# Designing an antibody Fv against a bacterial cytotoxin

Our target is a bacterial cytotoxin: MYKLKVPNDIAELIRNMHPYLKKKVRASLQTILSDPYSGKALKDELADLRSFRVGRFRVIYRISDQKLIEIVAIGPRENIYEETFRLLKRK

Our starting Fv, numbered sequentially along each chain, is: VH: EVQLVESGAEVKKPGSSVKVSCKASGGTFSSHFFSWVRQAPGQGLEWMGRIYTGGGTTRYAQKFQGRVTITADESTSTAYMELSSLRSEDTAVYYCARNDEDTSFDLFFYWGQGTTVTVSS VL: QSALTQPASVSGSLGQSVTISCTGTSSDSSDDVIYSWYQQHPGKAPNLMIYDNDRASGVSNRFSGSKSGNTASLTISGLQAEDEADYYCSSHLIFEDPVFGGGTKLTVL

In silico complex, binder last:
């Protein structure tokens, strides 16, 4: 089915999360793998990305044509969309 | 192509320490997971721990907690594993291994040639 | 400590196919757990063969990986003498440390 791709820096971020948040993030990744379009489609410069809610955090991801789910960013709701935009522009 | 070259074989006495090096070439050193995996004679592979070279955060298998120290030196592109209070059952081949950028799991894409450490009185 | 169960040994004749199993003890059969397979010849470092059911670069298409529930399988078709080696599986989850199976010695008859 779908495969998960997580950049090294994001994998490290996840590994250092508080255990309670880790459990919620894992459940969210499992949901995204089984139902990739369940996250909210983003608009404008972020139009090929989706956002999945994890409490006050967001998981930003992309669905590719090869059934690949790429995690682009994870972070607090307050800054994640601006941070994601900055990451995409610099790269 | 990524290559990992480890330091030479060591013969150690019980109670001493050993420090094995792993020099990486052929790619970017930073922001990778470098693991140490050992194999006692006739036995299987055993994960000892890892370092993330993006910030130096380490994680050790519970069995080795308190005896193993994993470090990295970006200026020389070298990872290190030090095992203290050596016992005869620490006699093994010690491998370093690195993950790949595109898969992000602690997968062992690249392996060093192994360093034989013999602990004997 | 969690464990991956592999048979201690398997054998097959030249030209035949063999399958090596790797079973986790976790209740976690989800798609976020991946398995990898390593071949090790005597005196040599392990070599990555399969990760997440894909072949590593340069690995013969005689090697294939699959997963069903908490069991991963490595299948080697058209057995050749050089396939005689030890084979290790490892399970990977972003949230946990990796785990190795105990290894399987493949004998080619």
């Amino acid at each position: 089915m779908y495969k998960l791709k997580v950049p090294n820096d994001i994998a490290e971020l996840i590994r250092n999360m508080h255990p309670y948040l880790k459990k919620k993030v894992r459940a969210s990744l499992q949901t995204i793998l089984s139902d990739p379009y369940s996250g909210k489609a983003l608009k404008d410069e972020l139009a090929d990305l989706r956002s999945f809610r994890v409490g006050r955090f967001r998981v930003i991801y992309r669905i590719s044509d090869q059934k690949l789910i790429e995690i682009v960013a994870i972070g607090p709701r307050e800054n994640i969309y601006e941070e994601t935009f900055r990451l995409l522009k610099r790269k | 192509e990524v290559q990992l070259v480890e330091s030479g074989a060591e013969v150690k006495k019980p109670g001493s320490s050993v420090k094995v090096s792993c020099k990486a070439s052929g790619g970017t050193f930073s922001s990778h997971f470098f693991s140490w995996v050992r194999q006692a004679p006739g036995q299987g592979l055993e994960w000892m721990g890892r370092i993330y070279t993006g910030g130096g955060t380490t994680r050790y298998a519970q069995k080795f907690q308190g005896r193993v120290t994993i470090t990295a030196d970006e200026s020389t592109s070298t990872a290190y594993m030090e095992l203290s209070s050596l016992r005869s059952e620490d006699t093994a081949v010690y491998y370093c291994a690195r993950n790949d950028e595109d898969t992000s799991f602690d997968l062992f894409f690249y392996w060093g040639q192994g360093t034989t450490v013999t602990v004997s009185s | 400590q969690s464990a991956l169960t592999q048979p201690a040994s398997v054998s097959g004749s030249l030209g035949q196919s063999v399958t090596i199993s790797c079973t986790g003890t976790s209740s976690d059969s989800s798609d976020d757990v991946i398995y990898s397979w390593y071949q090790q010849h005597p005196g040599k470092a392990p070599n990555l063969m399969i990760y997440d059911n894909d072949r590593a670069s340069g690995v013969s298409n005689r090697f294939s990986g699959s997963k069903s529930g908490n069991t991963a399988s490595l299948t080697i078709s058209g057995l050749q003498a050089e396939d005689e080696a030890d084979y290790y599986c490892s399970s990977h989850l972003i949230f946990e440390d990796p785990v190795f199976g105990g290894g399987t010695k493949l004998t080619v008859l």

Every structure and outcome here is computed rather than measured, with each change judged from a predicted interface.

## Mutant 1

We begin with F to D at position L:95, where L: marks the light chain, H: the heavy chain, and target residues have no prefix. The replacement is predicted to make binding weaker. L:F95 rests against I14, K22, V25, R26 and L29, while the mutant cannot be placed reliably. A short, charged side chain probably suits this largely nonpolar patch poorly. The starting Fv remains our working design.

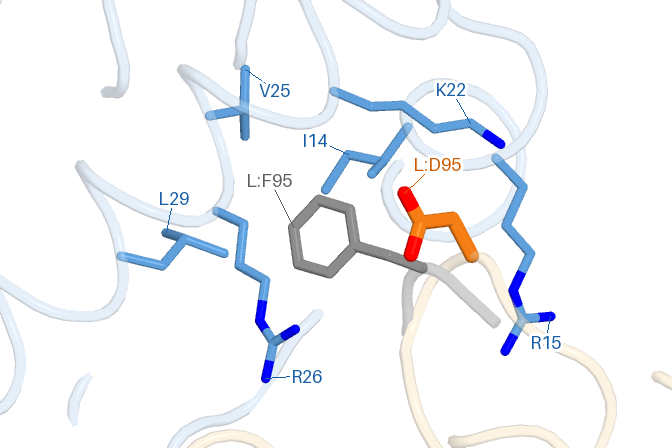
F to D at position L:95, overlaid on the earlier pose, with the old side chain gray, the new one orange, and target residues including I14, V25 and L29 blue. Dashes in these pictures mark polar contacts in a single prediction; the text follows the consensus of the predictions, so the two can differ.

## Mutant 2

Following Y to H at position H:52, predicted affinity falls sharply relative to the working design. The tyrosine lies against N8, D9 and E12 and hydrogen bonds to both the side chain and backbone of D9. Histidine, smaller and more polar, may cover this helix less well, though the mutant gives no dependable pose to check.

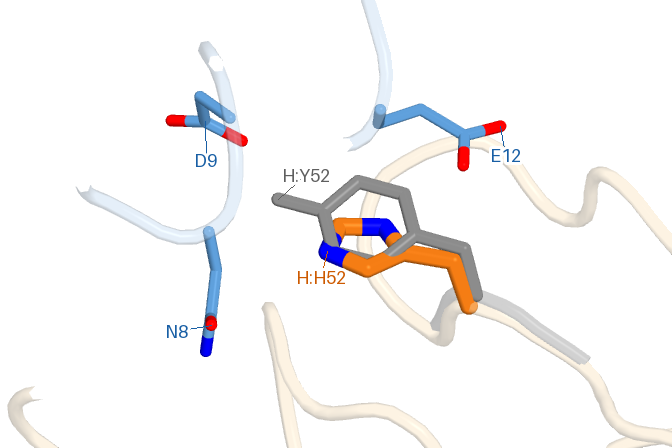
Y to H at position H:52, overlaid on the earlier pose beside N8, D9 and E12.

## Mutant 3

The mutant with S to G at position H:104 shows much better predicted binding. Serine touches V6 and P7 and hydrogen bonds to the V6 backbone. Glycine instead bonds through its backbone to R15, while nearby H:D102 meets K5 and pairs backbones with V6. Losing the side chain plausibly lets this loop, CDR-H3, settle more comfortably against the target. This becomes our working design.

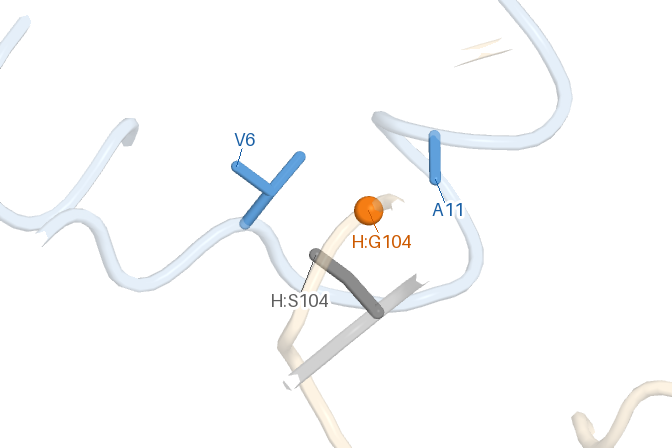
S to G at position H:104 near V6 and A11, with the old binder overlaid on the new pose.

## Mutant 4

With F to D at position H:33, modelled affinity is greatly diminished versus the working design. The ring spans N8, A11, E12 and R15 along one helix face, and no trustworthy pose emerges without it. Aspartate presumably gives up that broad cover while bringing negative charge near E12.

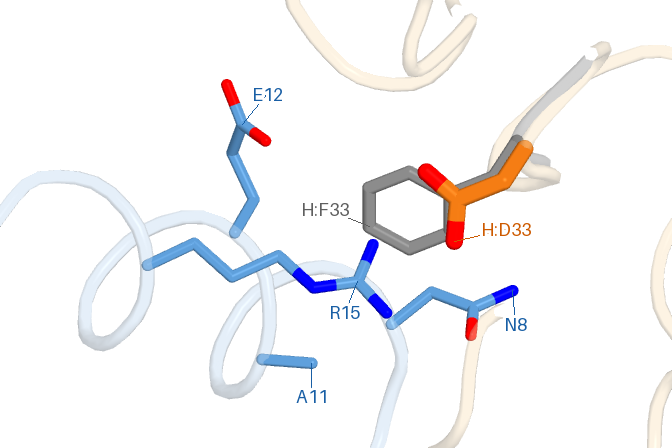
F to D at position H:33, overlaid on the earlier pose beside N8, A11, E12 and R15.

## Mutant 5

As a result of N to D at position H:99, F to M at position H:105 and E to K at position L:96, predicted affinity drops steeply. H:99 keeps its hydrogen bond to N8, and H:105 only grazes the target either way. L:E96 forms salt bridges with K22 and R26, whereas lysine finds no lasting partner. H:D102 also loses K5 and V6. Repulsion of the lysine could contribute, but we cannot separate the three replacements.

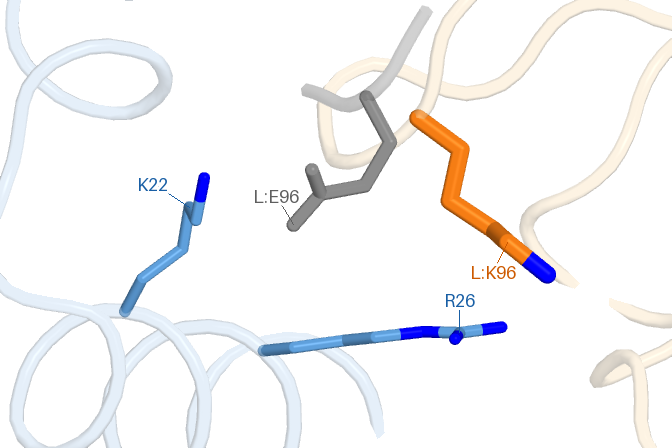
E to K at position L:96, with K22 and R26.

## Mutant 6

Changing F to Y at position L:95 is expected to make binding weaker. In the working design, phenylalanine touches V6, A11, I14, R15, R26 and L29. Tyrosine keeps I14, R26 and L29 and adds K22, but leaves the others. Both this hydroxyl and the earlier aspartate add polarity, which suggests that the patch prefers a purely nonpolar side chain.

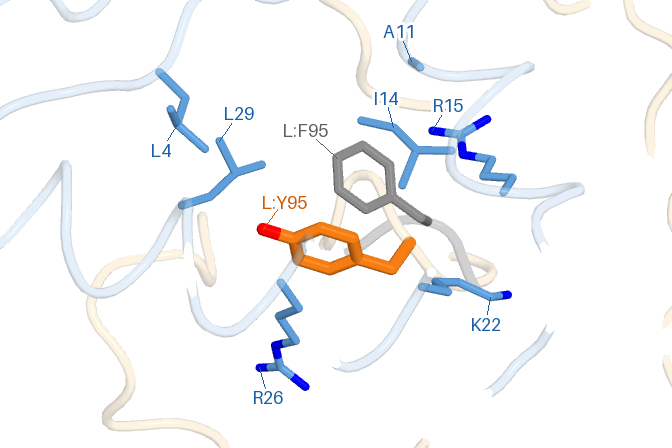
F to Y at position L:95, with A11, I14, R15, K22, R26 and L29.

## Mutant 7

After T to H at position H:57, N to L at position H:99 and L to Y at position L:93, computed affinity decreases greatly. In the working design, H:T57 hydrogen bonds to E12, H:N99 hydrogen bonds to N8, and L:L93 leans on R26. A leucine side chain cannot supply the bond to N8, and the other replacements add bulk. With no reliable pose, however, the cause stays open.

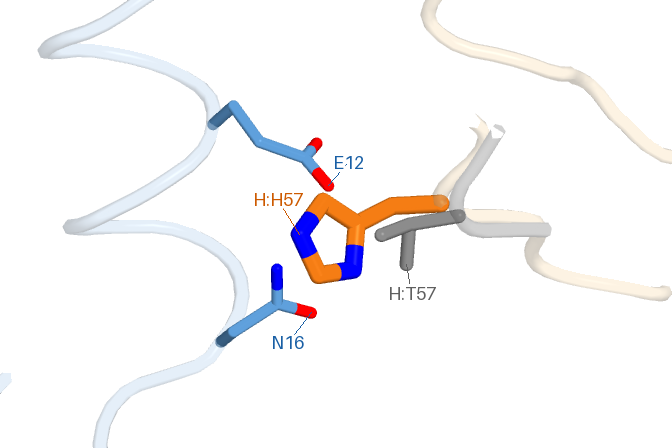
T to H at position H:57, overlaid on the earlier pose beside E12 and N16.

## Mutant 8

The mutant carrying S to I at position H:31 shows poorer predicted binding. The hydrogen bond to N8 survives, since it comes from the binder's backbone. Nearby, though, H:Y52 loses its bonds to D9 and H:F33 loses touch with R15. The branched side chain may unsettle these neighbours by more than new polar contacts elsewhere can repay.

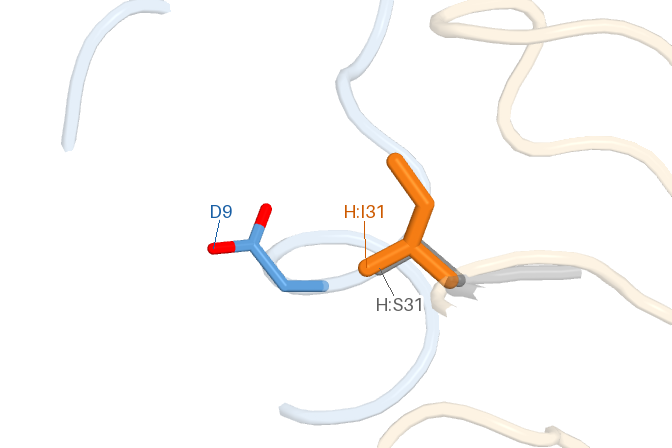
S to I at position H:31, with D9.

## Mutant 9

With L to F at position L:93, predicted affinity stands far below that of the working design. Both side chains lie against R26, so the local contact does not explain it. Farther away, H:F33 loses R15 and H:D102 loses K5 and V6, while H:G104 gains backbone bonds. Perhaps the larger ring shifts how the whole Fv sits.

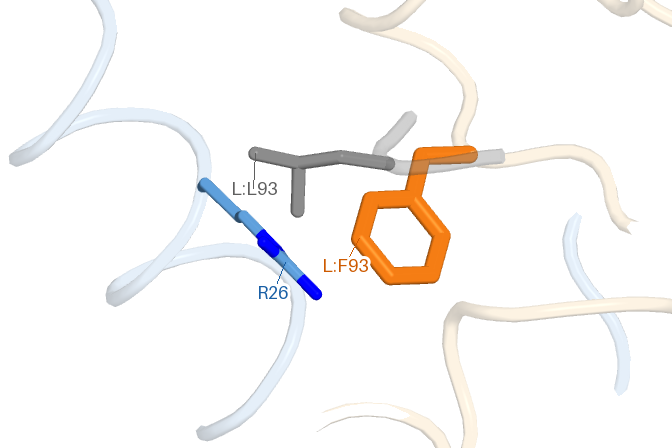
L to F at position L:93, with R26.

## Mutant 10

As a result of H to Y at position H:32, T to S at position H:103 and E to D at position L:96, predicted affinity increases. The two heavy-chain positions only brush the target, before and after. The shorter L:D96 gives up the salt bridges to K22 and R26, so those appear dispensable.

Meanwhile, the H:D100 backbone gains a bond to N8, and H:G104 takes over from H:D102 in pairing with V6. A better-seated loop is possible, but similar bonds appear in Mutant 8, and no single replacement can take the credit. All three enter the working design.

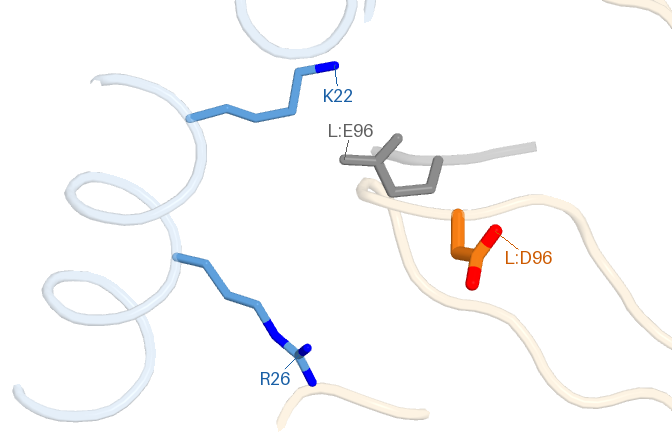
E to D at position L:96, with K22 and R26.

## Mutant 11

Together, R to Q at position H:50, E to S at position H:101 and D to S at position L:52 make predicted binding little different. Glutamine hydrogen bonds to R15, replacing a close approach between positive charges. However, L:52 loses its hold on K3, H:101 loses its faint touch on N8, and CDR-H3 sheds bonds to N8 and V6. Gains and losses may cancel, and we keep the working design.

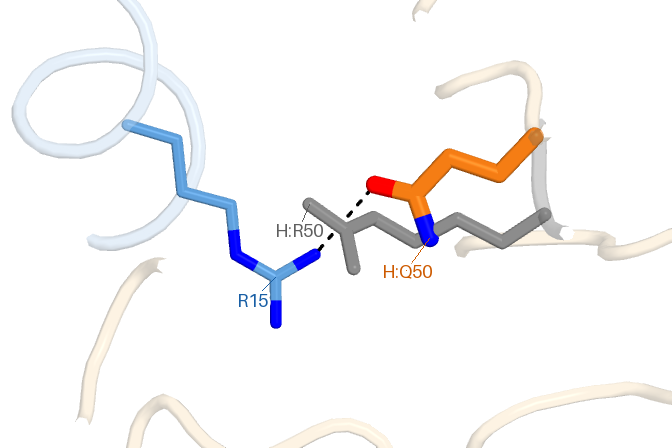
R to Q at position H:50, with R15.

## Mutant 12

Following D to S at position L:31, modelled affinity is roughly maintained. Aspartate rests on M1, whereas serine just skims Q30 and L33, and neighbouring L:D32 adds packing against R26. The M1 contact therefore seems easy to spare. The replacement is not carried forward.

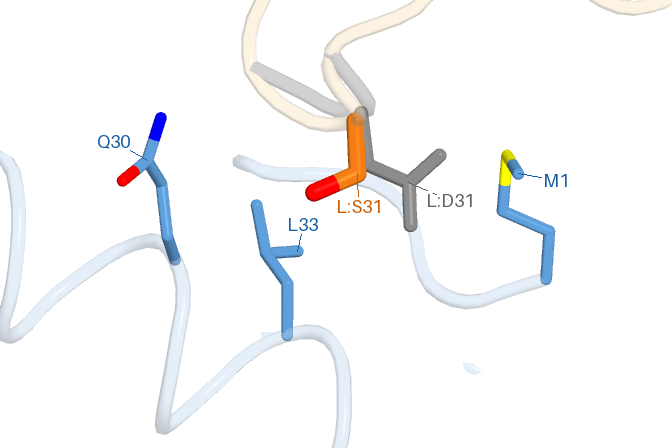
D to S at position L:31, with M1, Q30 and L33.

## Mutant 13

The mutant with D to N at position L:54 shows much poorer predicted binding. The salt bridge to K3 becomes a hydrogen bond, and across the interface H:D100 and H:G104 lose their backbone bonds to N8. Because asparagine is nearly the same shape as aspartate, we can infer that the negative charge matters here, perhaps by anchoring the target's first strand.

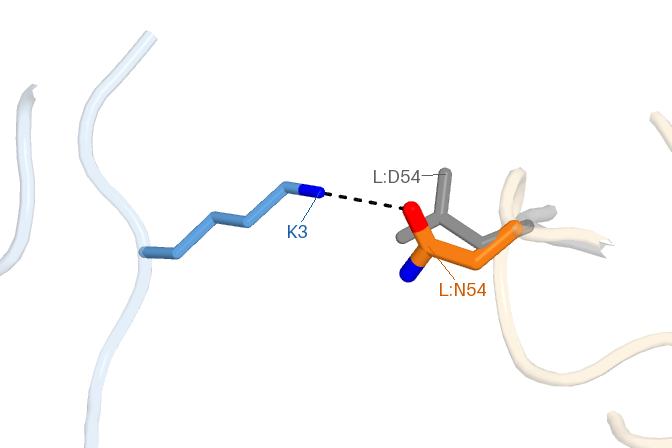
D to N at position L:54 beside K3, with the old binder overlaid on the new pose.

## Mutant 14

With G to Y at position H:104, D to S at position L:31 and D to G at position L:54, computed affinity is greatly diminished. Tyrosine reaches the target's L4, but glycine's backbone bonds to V6, N8 and R15 disappear. L:G54 loses K3, and L:S31 trades M1 for a glancing contact with L33. Since the L:31 replacement is neutral alone, suspicion falls on the other two, in unknown shares.

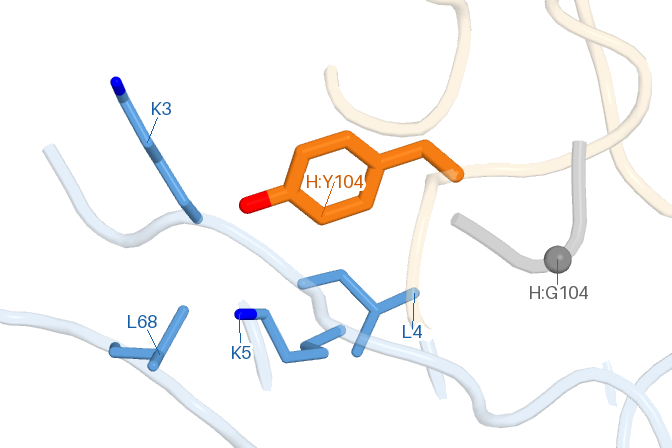
G to Y at position H:104, with the target's K3, L4, K5 and L68.

## Mutant 15

As a result of D to G at position H:102, predicted affinity increases. Aspartate presses against K5, while glycine passes lightly along K5, V6, P7 and N8. No new bond accounts for the gain. Glycine tolerates backbone angles that other residues resist, so it may let CDR-H3 follow this stretch with less strain. We adopt it into the working design.

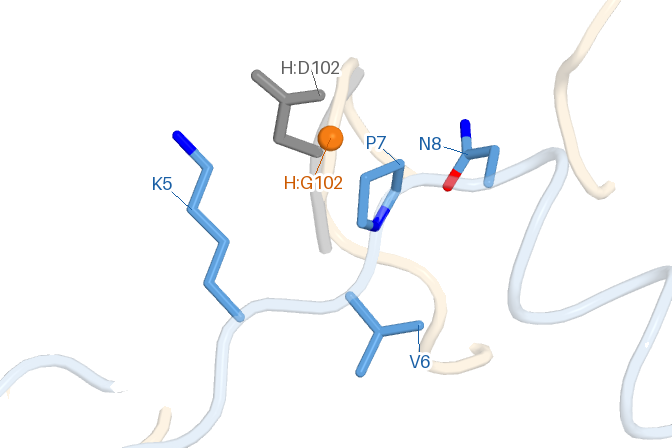
D to G at position H:102, with K5, V6, P7 and N8.

## Mutant 16

Changing D to L at position L:32 makes no clear difference to predicted binding. Aspartate forms a salt bridge with R26 and touches Q30. Leucine instead nestles against R26, L29, Q30 and L33, while L:L93 loses R26. Nonpolar contact seems to make up for the lost charge pair. The working design keeps its aspartate.

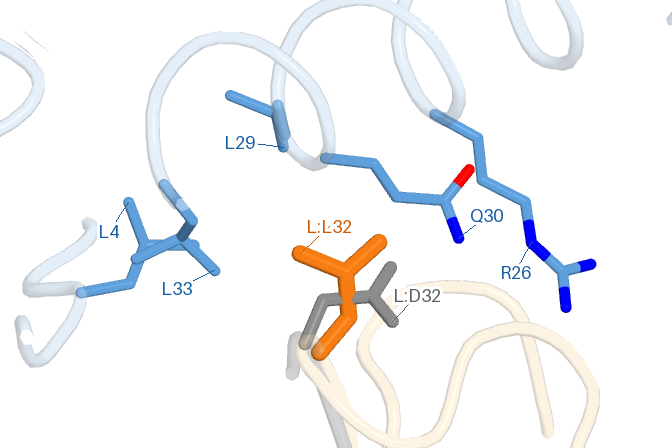
D to L at position L:32, with R26, L29, Q30 and L33.

## Mutant 17

Following G to A at position H:102, modelled affinity decreases against the working design. Alanine restores packing on K5, and H:Y52 regains its bonds to D9, so the contacts alone do not explain the loss. Both alanine and aspartate trail glycine here, which points to backbone freedom or lack of room more than charge. Glycine stays.

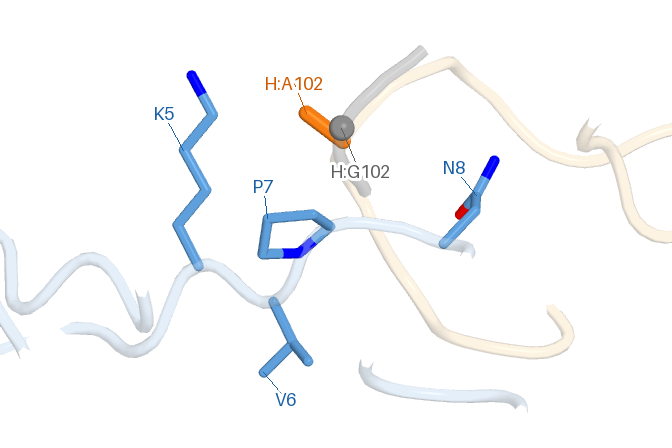
G to A at position H:102, with K5, V6, P7 and N8.

## Mutant 18

The mutant combining S to D at position H:31, Y to D at position H:32 and Y to F at position H:52 shows poorer predicted binding. Locally, little changes: H:31 keeps its backbone bond to N8, H:32 still grazes N8, and the H:52 ring keeps N8 and E12 while adding D9. However, H:N99 and H:D100 lose their bonds to N8. Extra negative charge near D9 and E12 might disturb the fit, though no replacement is isolated.

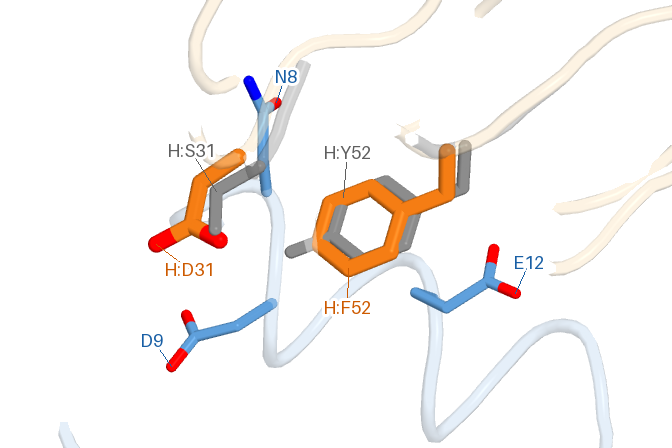
Y to F at position H:52 and S to D at position H:31, with N8, D9 and E12.

## What this target wants from a binder

The best design overall is Mutant 15, predicted to bind far better than the start: VH: EVQLVESGAEVKKPGSSVKVSCKASGGTFSSYFFSWVRQAPGQGLEWMGRIYTGGGTTRYAQKFQGRVTITADESTSTAYMELSSLRSEDTAVYYCARNDEGSGFDLFFYWGQGTTVTVSS VL: QSALTQPASVSGSLGQSVTISCTGTSSDSSDDVIYSWYQQHPGKAPNLMIYDNDRASGVSNRFSGSKSGNTASLTISGLQAEDEADYYCSSHLIFDDPVFGGGTKLTVL

It carries H to Y at position H:32, D to G at position H:102, T to S at position H:103, S to G at position H:104 and E to D at position L:96, and its interface is modelled with confidence.

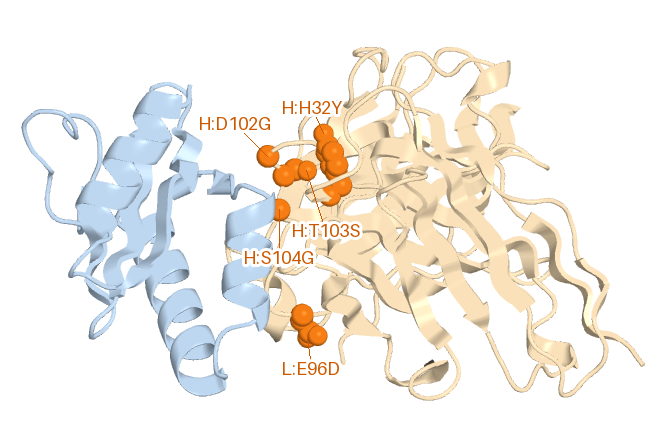
The final complex, with the target pale blue, the binder pale orange and side chains that differ from the start as orange spheres.

The predictions favor a CDR-H3 that meets V6, N8 and R15 through its backbone, with glycine at H:102 and H:104. Around it, they favor phenylalanine at H:33 and tyrosine at H:52 against the helix beginning at N8, phenylalanine at L:95 on the patch around I14 and L29, and leucine at L:93 beside R26.

Among the charges, the predictions most clearly favor aspartate at L:54, facing K3. H:D106 also pairs with R15, though it goes untested, while the salt bridges from L:32 and L:96 appear expendable. The changes to avoid, by these predictions, are added bulk at the two glycines or L:93, smaller polar residues at H:33 or H:52, polarity at L:95, isoleucine at H:31, and loss of the negative charge opposite K3.